Sequence edits in a nanobody designed against a FeoA-like protein

The target is a ferrous iron transporter FeoA-like domain-containing protein from Bacillota. Its sequence, which may represent a single domain, is: MEQTIKLSQGRIGNTYTVQKMELPINIEKRLEALGMTHGTSVLILNSKSRGVLIVKVRGTRFALGRNITENIQVGGTA

The site spans strands, adjoining loops and helices. The binder is a 119-residue nanobody with the starting sequence: EVQLVESGGGVVQPGRSLRLSCAASGFTSSDDDNSWVRQAPGKGLEWIGDIDKDGKTDYNPSLKSLVTISRDDSTNTLYLQMNSLRAEDTAIYYCAKFVDDGGIYPILWGKGTLVTVSS

The predicted pose of the binder on its target:
Amino acid sequence: MEQTIKLSQGRIGNTYTVQKMELPINIEKRLEALGMTHGTSVLILNSKSRGVLIVKVRGTRFALGRNITENIQVGGTA
Amino acid sequence: EVQLVESGGGVVQPGRSLRLSCAASGFTSSDDDNSWVRQAPGKGLEWIGDIDKDGKTDYNPSLKSLVTISRDDSTNTLYLQMNSLRAEDTAIYYCAKFVDDGGIYPILWGKGTLVTVSS
Repeated sequence: MEQTIKLSQGRIGNTYTVQKMELPINIEKRLEALGMTHGTSVLILNSKSRGVLIVKVRGTRFALGRNITENIQVGGTA
Repeated sequence: EVQLVESGGGVVQPGRSLRLSCAASGFTSSDDDNSWVRQAPGKGLEWIGDIDKDGKTDYNPSLKSLVTISRDDSTNTLYLQMNSLRAEDTAIYYCAKFVDDGGIYPILWGKGTLVTVSS
């Protein structure tokens, strides 16, 4: 079936597709408000200290801590 | 209205030092990570380092011997000291504020200041 990795394992410069989030519902709702829903592209722009990823989703740049990115499953370009 | 404004960029000779400033207006929160990031021509973003609310710094390992980040809370100003500058340090330098909200970090970006290292 589809192979997925955690967003925390993604490479800088690559775009991934959100497959599943295993996060508390309040966190998932906040990510959805930023445009992160199933099937949405997430570009990893860079990382900063201790695994915080700078990402771009639907033209918006923000960052996600490792506690979030370890619980988001992504696939490669679909 | 929240703004981050970098200054101190310009043309500098290799081997010299330069201090960049970032003035913040419209907010005074020290609870967020303050960061310096740069982008060289034709390259991606490169994280330089952070300073947290307690003054603890964390640096990109490849740059940590060349840079120092400090903050003046009374003037709401962030500084980047760069030493022994080389041509590859030519870039647009941005300050950024990463607002931690439960592990989701909205990012406030400055306008950038250009540093050109040229003999």

Numbering is sequential along each chain and follows no antibody scheme. All structures are models, and the binding effects estimated from them have not been tested experimentally.

Initially, binder Asp33 and Asp50 form salt bridges with target Lys48, while framework Leu45 and Trp47 contact the same strand. In the binder's CDR3 loop, Phe98, Ile104, Tyr105 and Ile107 cover a largely hydrophobic surface, and Asp101 pairs with target Arg30. Each mutant is compared with the parent sequence, meaning the best design up to that point.

The binder bearing proline 106 to glutamate is predicted to engage the target more tightly than the parent sequence does. This CDR3 proline only grazes target Phe62, and the glutamate has no persistent partner, so the contacts do not explain the gain. The edit is carried forward.

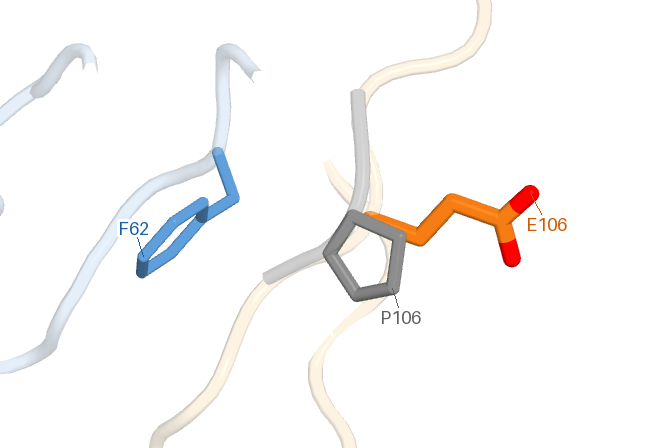
Proline 106 to glutamate near target Phe62, with the old side chain gray, the new one orange and the target blue. In every panel, a dashed line is a polar contact in that particular model; the text follows the consensus of the predictions, so the two can differ.

With valine 99 changed to aspartate, the binder is expected to bind less strongly. Neither residue at this CDR3 position makes lasting contact with the target. A salt bridge between binder Asp33 and target Arg50 disappears, although that need not be the cause. Val99 stays.

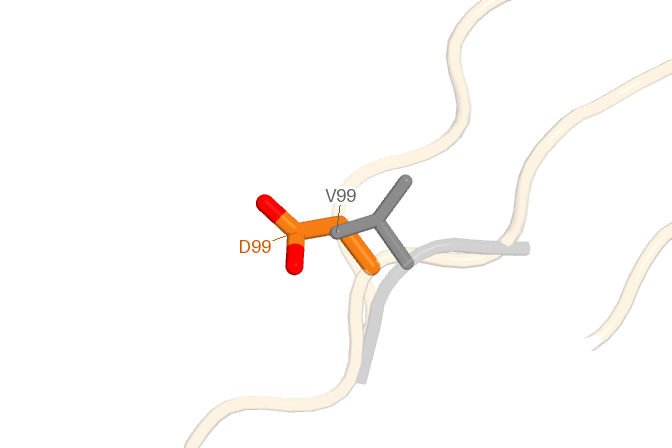
Valine 99 to aspartate, with no target residue near enough to show.

For aspartate 52 to histidine, the computed call is better binding. The CDR2 aspartate has no stable contact, whereas histidine hydrogen-bonds to target Ser49 and Arg50 and lies against the arginine. Arg50 also switches its salt bridge from binder Asp33 to Asp58. A compact polar ring, able both to pack and to hydrogen-bond, plausibly suits this spot. His52 joins the parent sequence.

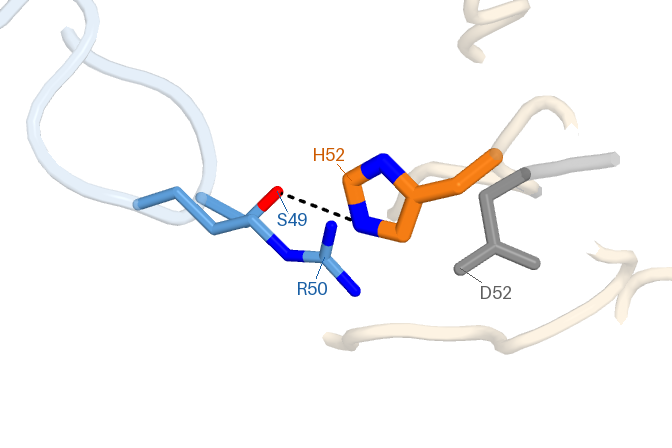
Aspartate 52 to histidine beside target Ser49 and Arg50.

Looking at aspartate 31 to serine, the predicted binding verdict is neutral. This CDR1 position engages the target in neither form, suggesting that its charge matters little. The edit is not retained.

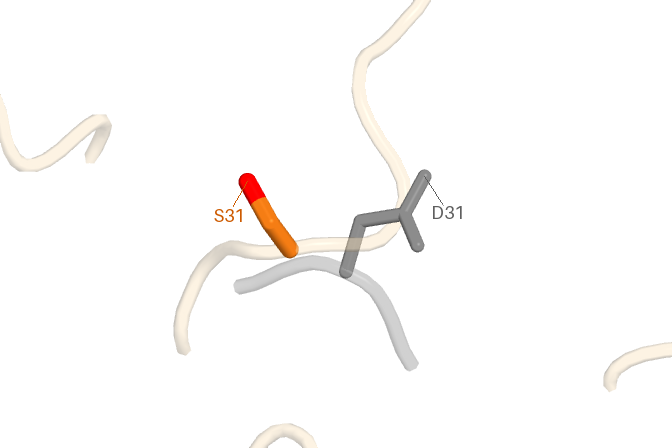
Aspartate 31 to serine, with no target residue in drawing range.

Once isoleucine 107 is changed to valine, affinity is expected to be lower. The CDR3 isoleucine rests on target Ile54, Phe62 and Ala63. Valine, one carbon smaller, no longer reaches Ile54 and probably covers this hydrophobic strand surface less completely. Ile107 is kept.

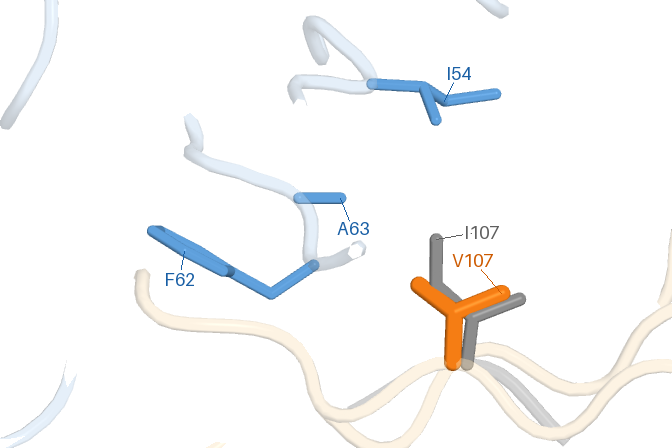
Isoleucine 107 to valine with target Ile54, Phe62 and Ala63.

According to the prediction, the mutant combining lysine 56 to tryptophan, aspartate 101 to tryptophan and tyrosine 105 to valine binds far worse than the parent sequence. In the parent, binder Lys56 skims target Arg50, and Asp101 holds target Arg30 through a salt bridge, packing and a backbone hydrogen bond. Binder Tyr105 covers target Val52, Ala63 and Leu64. The mutant cannot be placed reliably on the target. Lost charge pairing or aromatic packing could contribute, but no edit can be singled out, and none is kept.

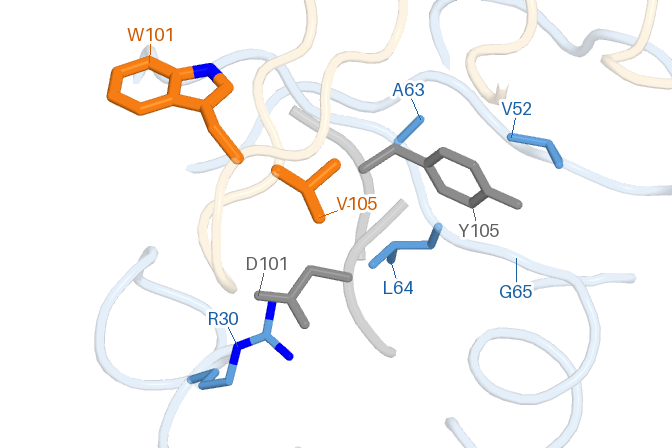
Tyrosine 105 to valine and aspartate 101 to tryptophan, overlaid on the parent pose near target Arg30, Val52, Ala63 and Leu64.

The binder bearing aspartate 33 to glutamate, aspartate 58 to tyrosine and isoleucine 104 to tyrosine is modeled as engaging the target far less tightly. The original aspartates pair with target Lys48 and Arg50, respectively, while Ile104 nestles among target Arg30, Leu31, Leu64 and Ile68. No dependable binding geometry emerges for the mutant. Disturbed salt bridges and crowding by tyrosine are possible causes that this combination cannot separate. The parent sequence stands.

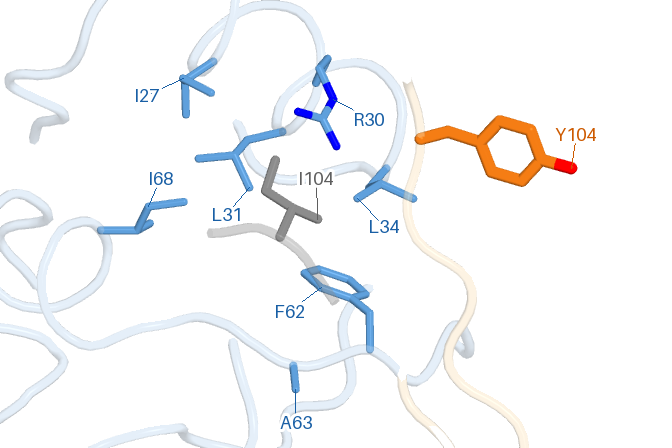
Isoleucine 104 to tyrosine, superimposed on the parent pose among target Ile27, Arg30, Leu31, Leu34 and Ile68.

With tyrosine 105 changed to tryptophan, the binder is predicted to bind much less strongly. Tryptophan preserves the packing on target Val52, Ala63 and Leu64 and the backbone hydrogen bond with Ala63, and it also reaches Gly65. However, binder His52 loses its hydrogen bonds to target Ser49 and Arg50. The larger CDR3 ring may fit locally at the cost of shifting CDR2. Tyr105 remains.

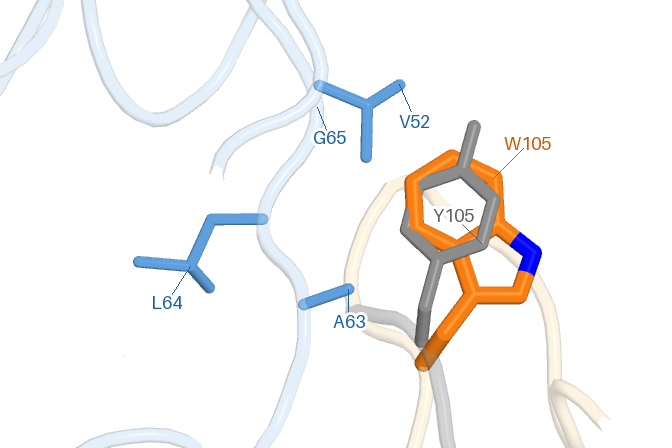
Tyrosine 105 to tryptophan against target Val52, Ala63, Leu64 and Gly65.

For glycine 103 to phenylalanine, the computed call is far worse binding. This CDR3 glycine forms a backbone-to-backbone hydrogen bond with target Gly65, and so close an approach probably leaves no room for a ring. The mutant's placement is too uncertain to assign contacts, and the edit is dropped.

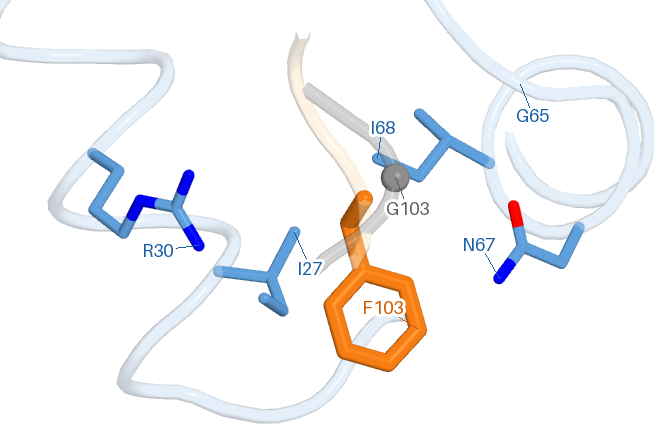
Glycine 103 to phenylalanine near target Ile27, Arg30, Gly65, Asn67 and Ile68.

Looking at glycine 103 to leucine, the predicted verdict is strongly unfavorable. Again the modeled complex is unreliable. The similar results for aliphatic and aromatic side chains suggest that pairing with target Gly65 depends on glycine's small size or backbone freedom. Gly103 is retained.

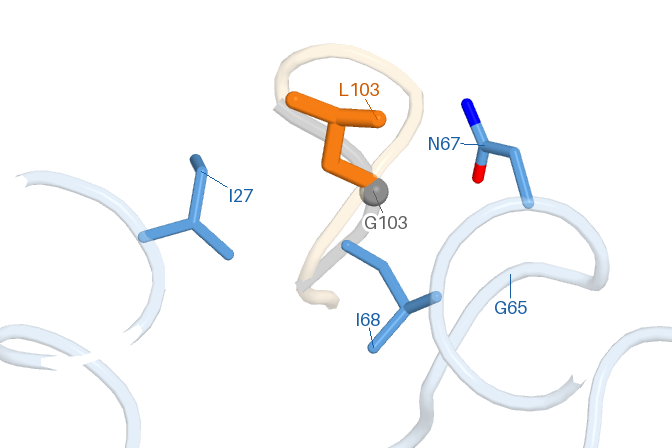
Glycine 103 to leucine near target Ile27, Gly65, Asn67 and Ile68.

Once lysine 53 to proline, lysine 56 to serine and aspartate 101 to tyrosine are in the sequence, affinity is expected to be higher. In CDR2, position 53 remains without a lasting contact, while Ser56 hydrogen-bonds to target Arg50, which the lysine only brushes. In CDR3, Tyr101 still packs against target Arg30 but gives up the salt bridge and backbone hydrogen bond. Binder Gly102 gains a backbone hydrogen bond to target Asn67, and binder Ile104 reaches target Ile27, although His52 loses its bond to target Ser49. Less positive charge near Arg50 and closer seating of CDR3 on the helices may both help, but the individual contributions are unresolved. All three edits are carried forward.

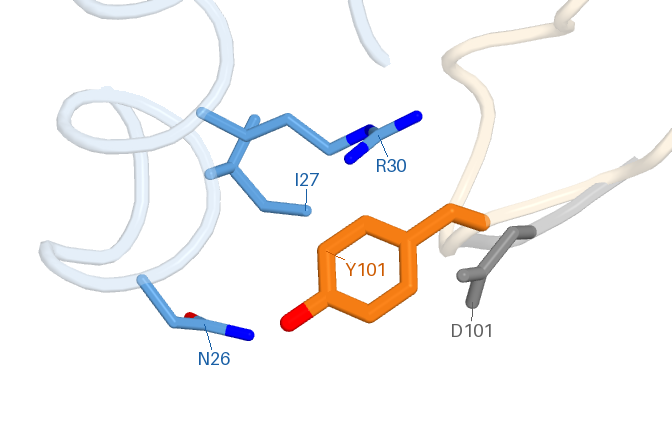
Aspartate 101 to tyrosine beside target Asn26, Ile27 and Arg30.

According to the prediction, the serine 56 to aspartate mutant binds about as well as the parent sequence. The hydrogen bond to target Arg50 gives way to a marginal contact, with no salt bridge despite the complementary charge. That bond therefore seems to contribute little. Ser56 stays.

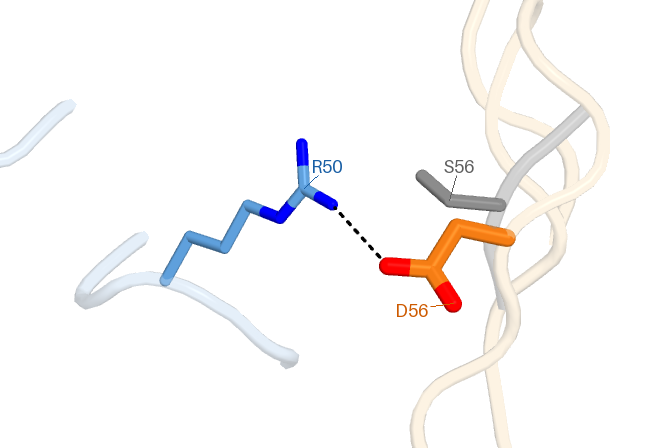
Serine 56 to aspartate next to target Arg50.

The binder bearing histidine 52 to tryptophan is predicted to engage the target less tightly. Tryptophan packs against target Ser49 and Arg50 and hydrogen-bonds to the serine instead of the arginine. Binder Ile107 also loses contact with target Ile54, suggesting that extra bulk here unsettles packing elsewhere. His52 is kept.

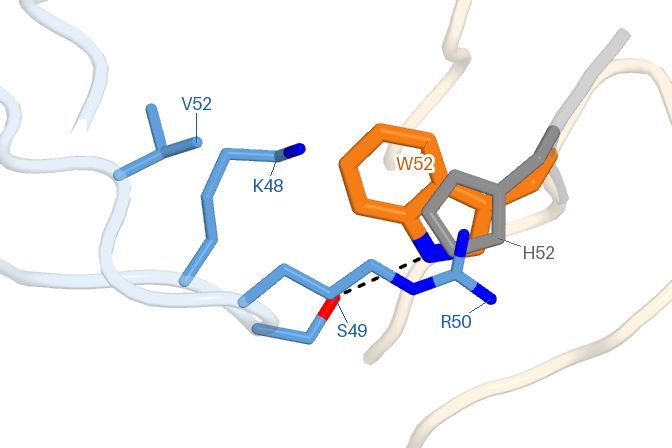
Histidine 52 to tryptophan with target Lys48, Ser49, Arg50 and Val52.

With aspartate 58 changed to glutamate, modeled binding strength is essentially unchanged. Either CDR2 acid rests on target Ser49 and forms a salt bridge with Arg50. Glutamate adds a hydrogen bond to Ser49, while binder Ser56 loses its bond to Arg50. Both chain lengths appear acceptable, and Asp58 remains.

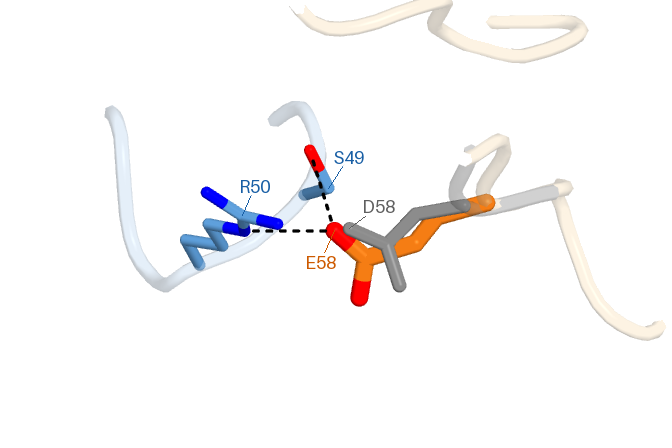
Aspartate 58 to glutamate beside target Ser49 and Arg50.

For histidine 52 to aspartate, the computed call is worse binding. This reversion removes the ring's packing and hydrogen bond with target Arg50. Binder Ser56 and Asp58 also lose their bonds to that arginine, and Ile107 leaves target Ile54. Histidine thus appears to help organize the contacts around Arg50, and it is retained.

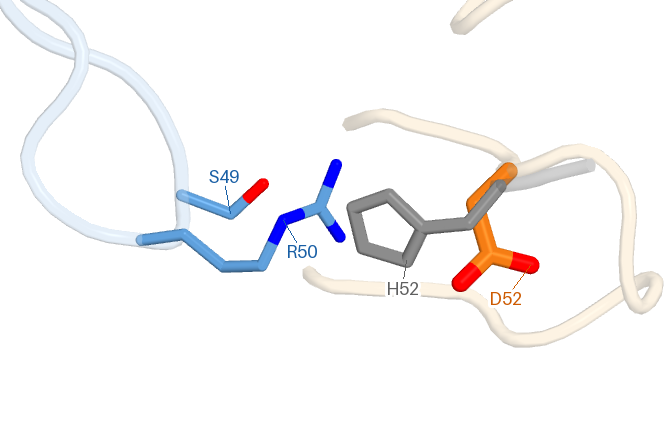
Histidine 52 to aspartate near target Ser49 and Arg50.

Looking at aspartate 58 to histidine, glycine 102 to tyrosine and isoleucine 107 to tryptophan together, the predicted verdict is strongly unfavorable. In the parent sequence, these positions supply a salt bridge to target Arg50, a backbone hydrogen bond to Asn67, and packing on Ile54, Phe62 and Ala63, respectively. The mutant has no trustworthy bound arrangement, and the effect of lost charge cannot be separated from that of added bulk. None of the edits is adopted.

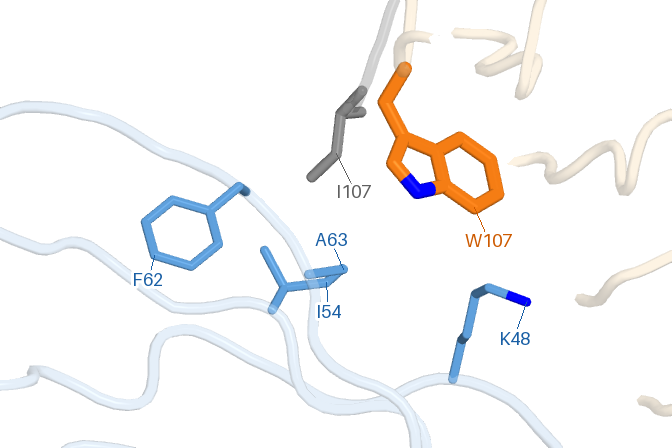
Isoleucine 107 to tryptophan, overlaid on the parent pose with target Lys48, Ile54, Phe62 and Ala63.

Once phenylalanine 98 is changed to valine, affinity is expected to be much lower. The CDR3 ring lies against target Lys48, Ile54 and Ala63, whereas valine maintains no contact. Binder Asp33 loses its salt bridge to Lys48, and Asp50 its hydrogen bonds to target Ser49. New contacts from binder Leu45, Tyr101 and Glu106 to target Arg61, Ile27 and Arg30, respectively, suggest that the binder shifts without the ring's support. Phe98 stays.

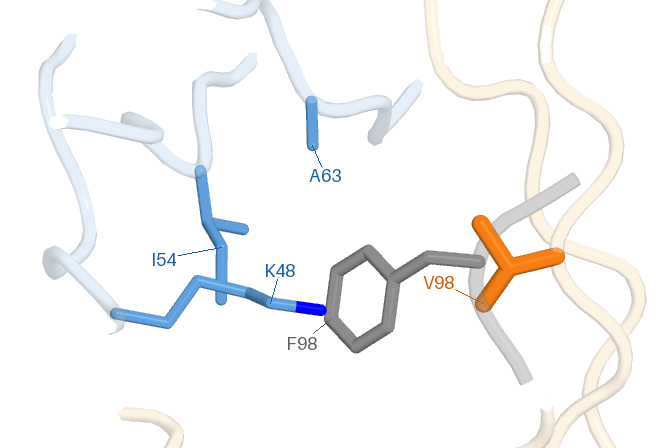
Phenylalanine 98 to valine with target Lys48, Ile54 and Ala63.

The best design overall carries His52, Pro53, Ser56, Tyr101 and Glu106. It is predicted to bind far better than the starting design, and its interface is modeled with moderate confidence. Its sequence is: EVQLVESGGGVVQPGRSLRLSCAASGFTSSDDDNSWVRQAPGKGLEWIGDIHPDGSTDYNPSLKSLVTISRDDSTNTLYLQMNSLRAEDTAIYYCAKFVDYGGIYEILWGKGTLVTVSS

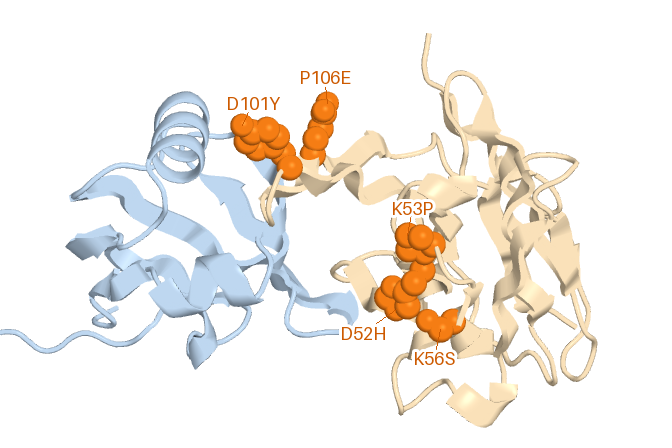
The final complex, with the target pale blue, the binder pale orange and side chains that differ from the start as orange spheres.

The predictions favor a binder whose CDR3 fits the target's hydrophobic surface closely: phenylalanine at 98, tyrosine at 105 and isoleucine at 107 over the strands, with glycine at 103 against the backbone of target Gly65. Binder Tyr101, Gly102 and Ile104 meet the helices, although no single edit isolates their value. Around target Lys48, Ser49 and Arg50, the favored binder offers aspartates at 33 and 50, either acid at 58, and a compact, hydrogen-bonding histidine at 52. Binder positions 31 and 56 accept serine or aspartate. The models argue against shrinking 98 or 107 to valine, enlarging 52 or 105 to tryptophan, placing aspartate at 52 or 99, and adding a bulky side chain at 103.